# Nanobody substitutions against a Mesorhizobium lysozyme inhibitor domain

The surface this nanobody covers is a patch of strands and adjoining loops, where hydrophobic side chains lie among polar and charged ones. It belongs to a C-type lysozyme inhibitor domain-containing protein from Mesorhizobium, and the sequence shown may be just one domain.

Target: MAESTSEAQPRMASYNCAGGALVTVENFGSSVHVVGPEGESLDLPASPATQRNRYGEGSDAIVIEGREALLMQRGHEPLTCMR

Starting nanobody: ELQLVESGGGLVQAGGSLTVSCAASGFTVDAGFMGWSRQAPGKERELVAAISQRGVIIYADTVKGRFTISRDNAKNTLYLQMNSLKPEDTAMYYCAKWFTIGGRPITYWGQGTQVTVSG

Co-folded model of the target and the binder:
């Protein structure tokens, strides 16, 4: 099945991030499971719950728009990522 | 050619307010992710605020409720309004554009504008 528009998100995607890092995102719609560049896992709910492009709040969050993402983690520099 | 030029930094008393600006050229301010990061001496750069193409906004916990990111498409300018400033907000503030060249994600930074909060 072909990938649709830039608004649709794949269930599972690998992102290439700044500095050569890899980040994996499993998208459940209402939440995402993110595996960061050191293998660390995050489970982030949609925030607000009705939106499908912003997950988590505060120190751990990811914004996903089209094929781009911005990953924020406490103690790490923000990562700009692309799939 | 892409350019980011920050302005508006300065010395301000604790509890005060300051707005910094980032004039963009070579792209529109609503094209992809943009934002503000800061770096205090001896510390790593940290995200302050980001705004997406669609206007989705994220703030660092340390500034939430005090800082406001905005953009003016007519002036092609990104703003950071900083209220209730604290000495720990002292840093060089950088405008950032996040994008991809040749399949590689990169961050493009301006030269920065210094904000110093005394008291």

The structures and all effects on binding are computed predictions, presumably reasonable guesses, and none has been measured. Each mutant is built on the running best and compared with it. Numbering is sequential along each chain, and residues belong to the binder unless marked as the target's. CDR1, CDR2 and CDR3 are the binder's variable loops.

## Arg54 to Leu, Val56 to Ile, Trp98 to Ala

Q: Can these substitutions be regarded as beneficial for engagement of the target?

A: Yes, they are predicted to be highly beneficial. The starting design has no reliable placement on the target, but this mutant does. In CDR2, Leu54 rests against target Glu65 and hydrogen-bonds to it through the backbone, while Ile56 meets target Asn53, Arg54 and Val63. In CDR3, Ala98 touches target Thr80. Removing the bulky tryptophan may let the surfaces meet, though no substitution can take sole credit. All three are carried forward as the running best.

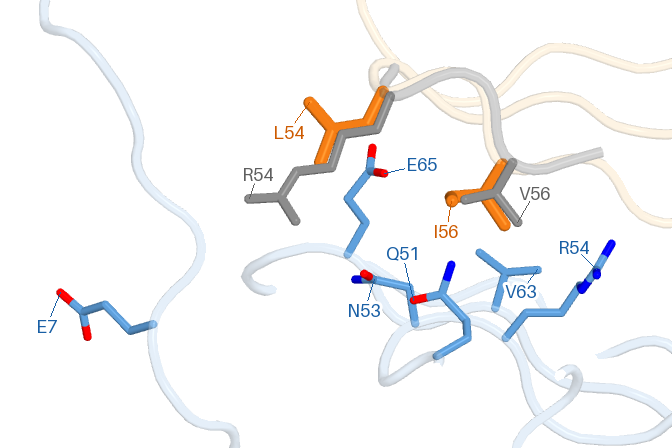
Val56 to Ile and Arg54 to Leu near target Asn53, Arg54, Val63 and Glu65, with old side chains gray, new ones orange and target residues blue. The close-ups each come from a single predicted structure, whose polar contacts are dashed; the text counts only contacts that most of the models share.

## Leu54 to Arg, Ile56 to Val, Ala98 to Phe

Q: Would this mutant be a stronger or a weaker candidate for binding the target?

A: Far weaker, the prediction suggests. The fit against target Glu65, Val63 and Thr80 gives way to an uncertain placement. This is the starting sequence with a different aromatic residue at 98, so phenylalanine in place of tryptophan appears insufficient to settle the binder.

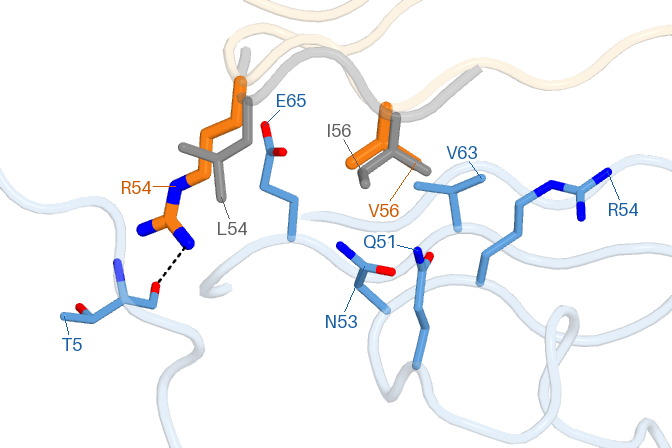
Ile56 to Val and Leu54 to Arg near target Asn53, Arg54, Val63 and Glu65.

## Ser52 to Asp

Q: Does Ser52 to Asp weaken or strengthen association with the target?

A: It greatly weakens the predicted association. Ser52 in CDR2 hydrogen-bonds to target Glu65, whereas the mutant cannot be placed reliably. Aspartate probably puts a repelling negative charge where the glutamate had a hydrogen-bond donor.

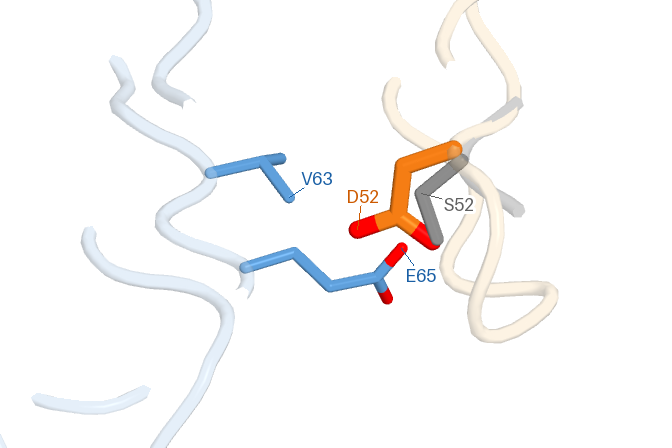
Ser52 to Asp, overlaid on the earlier design's pose, near target Val63 and Glu65.

## Pro105 to Leu

Q: Does Pro105 to Leu sacrifice binding strength?

A: No, predicted strength is about the same. Pro105 in CDR3 lies against target Asn16, Cys17 and Cys81. Leucine keeps the cysteines and trades target Asn16 for Ala18 and Met82. Elsewhere, Phe33 and Ser52 gain packing against target Glu65, while Thr107 loses its hydrogen bond to target Thr80. These shifts may cancel out, and the running best keeps proline.

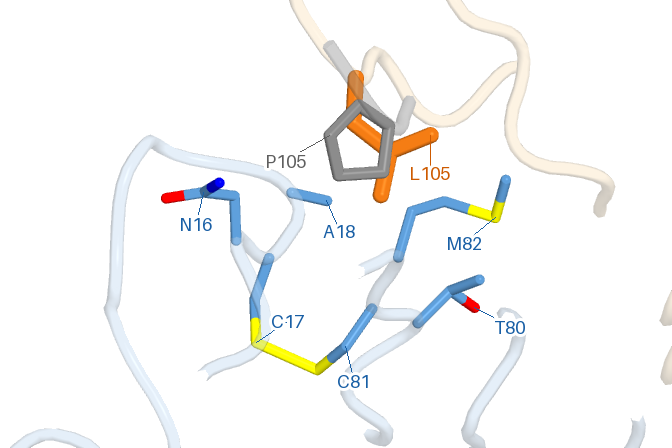
Pro105 to Leu near target Asn16, Cys17, Ala18, Cys81 and Met82.

## Ala98 to Asn

Q: Is Ala98 to Asn deleterious to binding of the target?

A: Yes, it is predicted to be very deleterious. Either residue touches target Thr80, but Phe33 now exchanges target Ala69 for Glu65, and framework Arg45 loses its packing against target Glu77. A larger, polar side chain may fit poorly here and shift the surrounding interface.

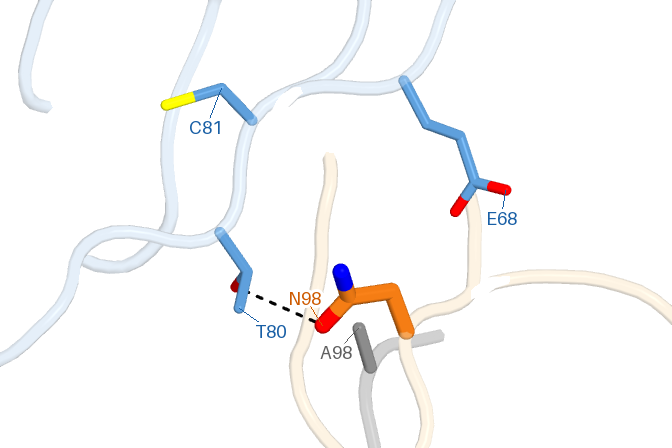
Ala98 to Asn near target Glu68, Thr80 and Cys81.

## Ser52 to Thr, Gln53 to Gly, Ile106 to Leu

Q: After these substitutions, how well does this binder bind?

A: Probably much less well, as modelled. Ser52 and the backbone of Gln53 hydrogen-bond to target Glu65, and Ile106 in CDR3 grazes target Ala18 and Thr80. The mutant has no dependable pose. Threonine's extra methyl or glycine's flexibility could disturb CDR2, but the effects cannot be separated.

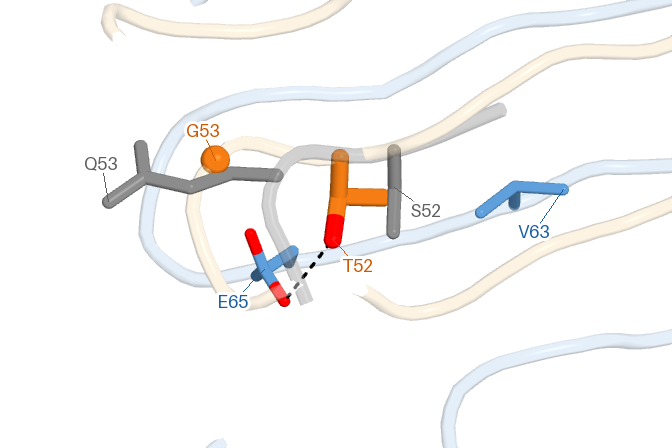
Ser52 to Thr and Gln53 to Gly near target Val63 and Glu65.

## Ile56 to Thr, Ala98 to Gly, Gly102 to Asn

Q: Can this combination be regarded as beneficial for engaging the target?

A: No, it is predicted to be strongly detrimental. Thr56 still touches target Val63 and hydrogen-bonds to target Asn53, but loses isoleucine's packing against target Asn53 and Arg54. Gly98 only brushes target Thr80, and CDR3 position 102 makes no lasting contact either way. Lost nonpolar packing is a plausible cause.

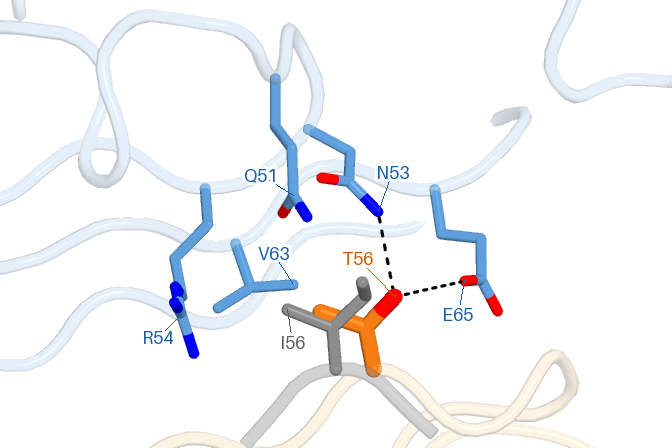
Ile56 to Thr near target Asn53, Arg54 and Val63.

## Gly32 to Tyr, Ser52 to Lys, Pro105 to Asn

Q: Would these substitutions make a stronger or a weaker candidate?

A: A much weaker one, by prediction. In the running best, Gly32 in CDR1 skims target Glu68, Ser52 bonds to target Glu65 and Pro105 lies by target Cys17. The mutant's placement is uncertain. Lysine complements glutamate in charge but may be too long for serine's place, and either other substitution could also contribute.

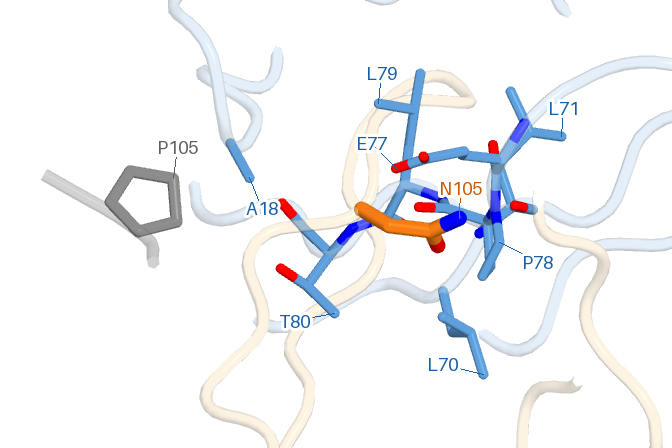
Pro105 to Asn, overlaid on the earlier design's pose, near target Ala18, Leu70, Pro78 and Thr80.

## Phe33 to Tyr

Q: Does Phe33 to Tyr weaken or strengthen the association?

A: It sharply weakens the modelled association. Phe33 in CDR1 nestles among target Val63, Glu68, Ala69 and Leu70. Tyrosine adds only a hydroxyl, yet no convincing pose remains, suggesting that this largely hydrophobic site lacks room or a partner for it.

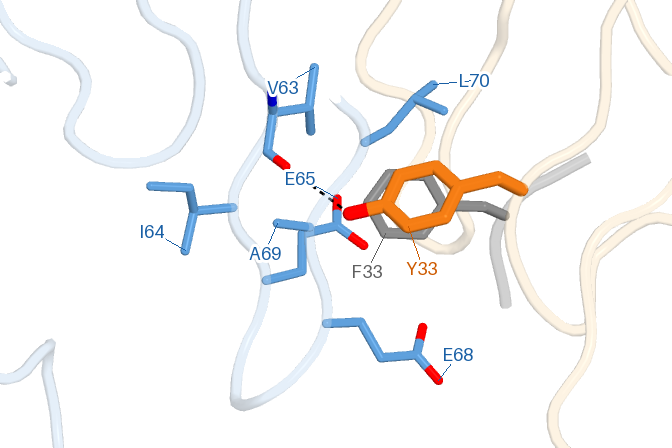
Phe33 to Tyr near target Val63, Glu68, Ala69 and Leu70.

## Gln53 to Leu, Ile56 to Val, Ala98 to Phe

Q: Do these substitutions sacrifice binding strength?

A: Yes, much predicted strength is sacrificed. The original residues contact target Glu65, Val63 and Thr80, respectively, while the mutant finds no settled position. Less reach at 56 and more bulk at 98 may both matter, and the role of Leu53 is unresolved.

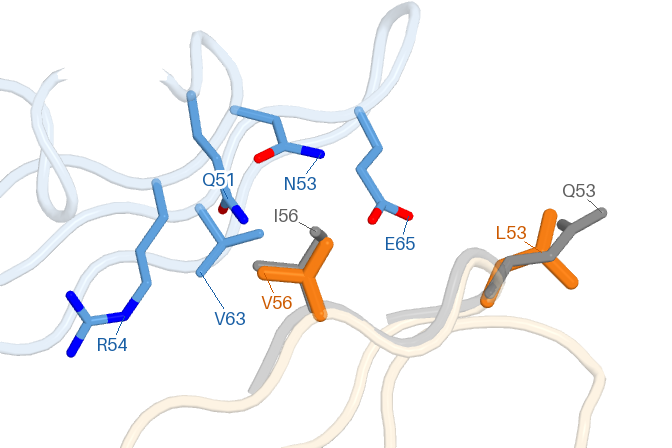
Ile56 to Val and Gln53 to Leu near target Asn53, Arg54, Val63 and Glu65.

## Leu54 to Arg, Ile56 to Val, Phe99 to Trp

Q: Is this combination deleterious to binding?

A: Yes, severely so in the prediction. Leu54 and Ile56 cover target Glu65 and Val63, while Phe99 in CDR3 has no consistent target contact. The mutant cannot be positioned with confidence despite keeping Ala98. This hints that the CDR2 pair matters, although Trp99 could instead disturb its own loop.

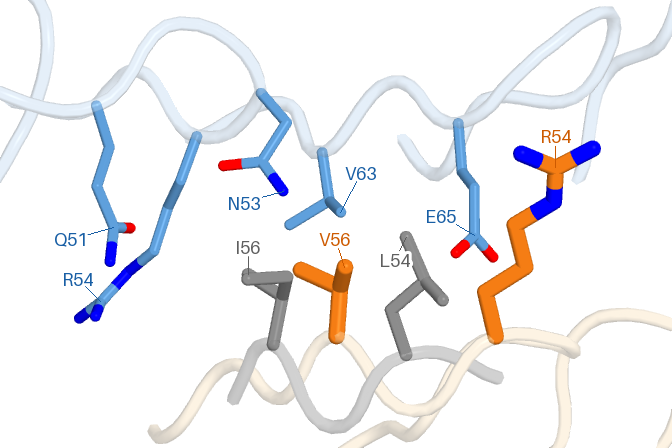
Ile56 to Val and Leu54 to Arg near target Gln51, Asn53, Arg54, Val63 and Glu65.

## Gln53 to Arg

Q: After Gln53 to Arg, how well does this binder bind?

A: Probably better than before, as computed. The backbone hydrogen bond to target Glu65 persists, and framework Asp61 gains contact with target Ser59 and a salt bridge to target Arg74. Positive charge may suit the nearby glutamate, but Arg53 shows no salt bridge, and its contacts do not explain the distant gains. Arg53 is carried forward in the new running best.

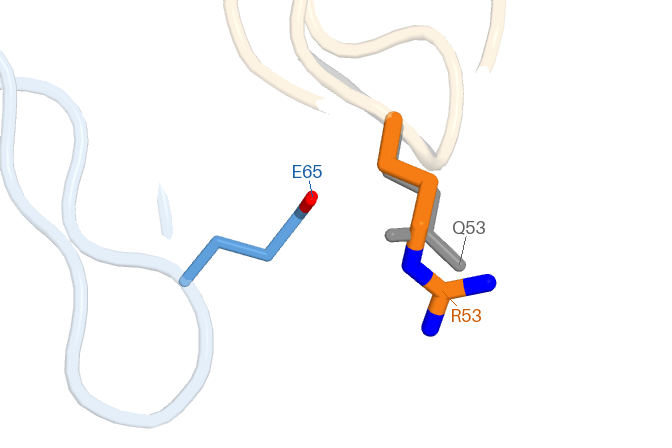
Gln53 to Arg near target Glu65.

## Leu54 to Glu, Ala98 to Phe, Arg104 to Ile

Q: Can these substitutions be considered beneficial for engagement?

A: No, they are expected to be very detrimental. Glu54 keeps leucine's contacts with target Glu65 but brings like charges together. Phe98 reaches beyond target Thr80 to Leu70 and Pro78, while CDR3 position 104 has no stable contact in either form. The Arg45 salt bridge to target Glu77 disappears, as do the Thr107 bond to target Thr80 and the Asp61 contact with target Ser59. Repulsion and crowding may both contribute.

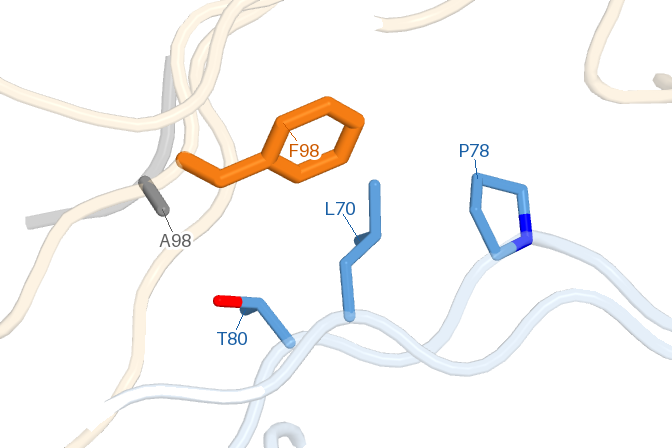
Ala98 to Phe near target Leu70, Pro78 and Thr80.

## Ala98 to Phe

Q: Would Ala98 to Phe alone make a stronger or a weaker candidate?

A: Far weaker, it seems from the prediction. The ring adds target Pro78 to alanine's contact with target Thr80. However, Arg45 loses its packing and salt bridge with target Glu77, and Pro105 shifts from target Asn16 toward Ala18 and Thr80. Bulk at 98 apparently gains local contact at the expense of the wider fit.

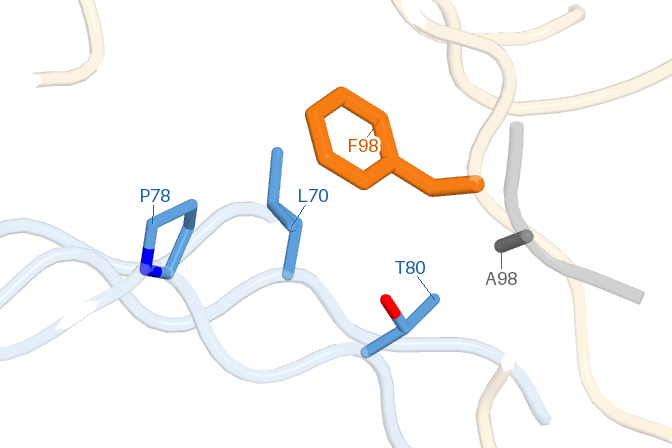
Ala98 to Phe beside target Leu70, Pro78 and Thr80.

## Ile56 to Val

Q: Does Ile56 to Val weaken or strengthen the association?

A: It weakens the computed association. Valine still meets target Asn53, Arg54 and Val63. Ile58 gains contact with target Ala61, while the binder's Asp61 loses target Ser59. These contacts do not clearly explain the decline, but valine, one carbon smaller, may fill the site less snugly.

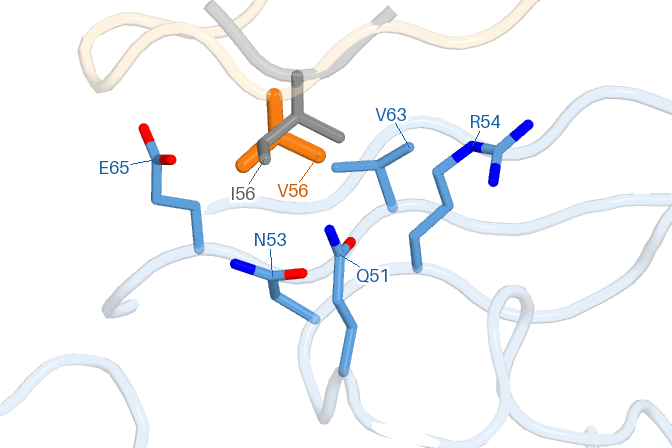
Ile56 to Val near target Asn53, Arg54 and Val63.

## Ala31 to Thr, Leu54 to Glu, Ala98 to Phe

Q: Does this combination sacrifice binding strength?

A: Yes, the predicted loss is large. CDR1 position 31 makes no lasting contact before or after. Glu54 again sets its charge beside target Glu65, and Phe98 spreads onto target Leu70 and Pro78. Salt bridges from Arg45 to target Glu77 and from Asp61 to target Arg74 are lost. Since Phe98 is damaging alone, any added cost of Glu54 remains an inference.

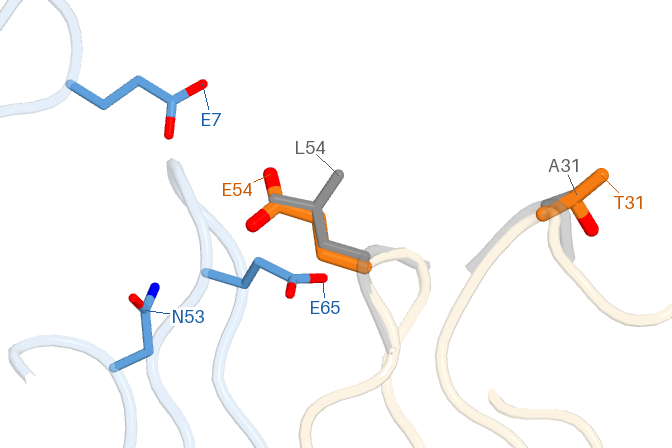
Leu54 to Glu and Ala31 to Thr near target Glu7, Asn53 and Glu65.

## Ile56 to Asn, Pro105 to Met, Ile106 to Lys

Q: Are these substitutions deleterious to binding?

A: Yes, they are computed to be highly deleterious. Ile56 covers target Val63, Pro105 meets target Asn16, Cys17 and Met82, and Ile106 lightly touches target Ala18 and Thr80. No trustworthy pose remains, perhaps because polar or charged groups replace the isoleucines.

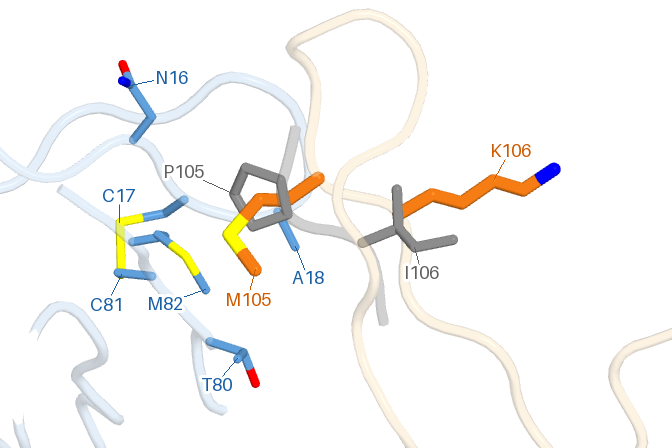
Pro105 to Met and Ile106 to Lys near target Asn16, Cys17, Ala18, Thr80 and Met82.

## Ile101 to Lys

Q: After Ile101 to Lys, how well does this binder bind?

A: It is expected to bind about as well as before. Neither side chain at this CDR3 position consistently touches the target, which probably explains why the charge is tolerated. The running best keeps isoleucine.

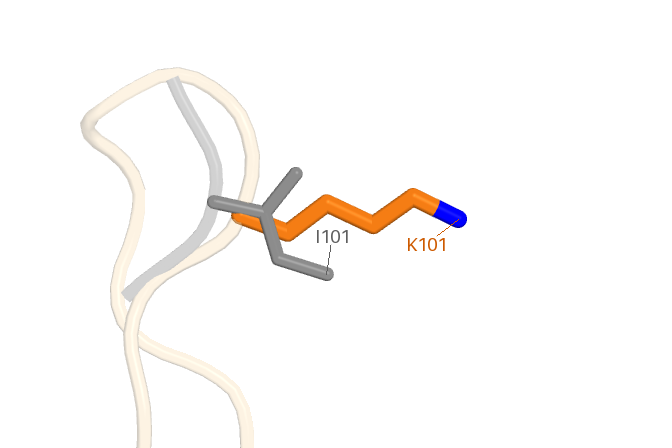
Ile101 to Lys, with no target residue close enough to be drawn.

## The overall best design

The best design combines Arg54 to Leu, Val56 to Ile, Trp98 to Ala and Gln53 to Arg. It is predicted to bind far better than the start, with moderate confidence in its modelled interface.

Final nanobody: ELQLVESGGGLVQAGGSLTVSCAASGFTVDAGFMGWSRQAPGKERELVAAISRLGIIIYADTVKGRFTISRDNAKNTLYLQMNSLKPEDTAMYYCAKAFTIGGRPITYWGQGTQVTVSG

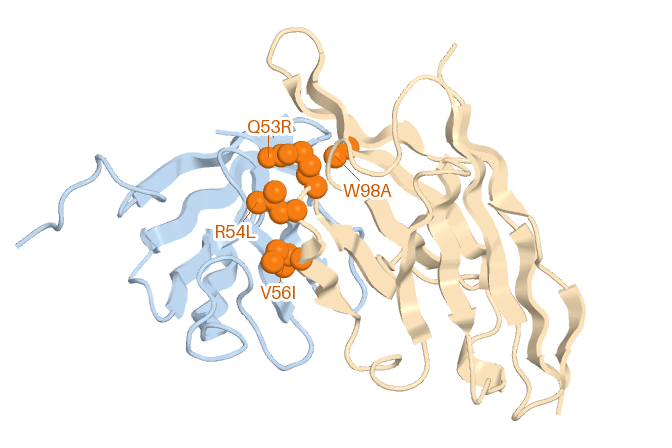
The whole final complex, with the target pale blue, the binder pale orange and side chains that differ from the start as orange spheres.

## What this target wants from a binder

The predictions favor hydrophobic packing around target Val63, Leu70 and Met72, supplied by Phe33, Leu47, Ile56 and Ile58. Fit appears to matter closely: phenylalanine is preferred to tyrosine at 33, and isoleucine to valine at 56.

Around target Glu65, they favor hydrogen bonds from a small, neutral Ser52 and from the backbone at 53 and 54. Arginine is preferred to glutamine at 53, while support for Leu54 comes only from combined substitutions.

Against target Thr80, they favor a small, nonpolar Ala98, with Thr107 adding a hydrogen bond. Framework Arg45 and Asp61 form salt bridges to target Glu77 and Arg74, though neither is tested by substitution. Position 105 accepts proline or leucine, and 101 tolerates lysine.

The predictions argue against aspartate at 52, a ring hydroxyl at 33, a shorter side chain at 56, and bulky or polar residues at 98. Less certainly, they also discourage negative charge at 54.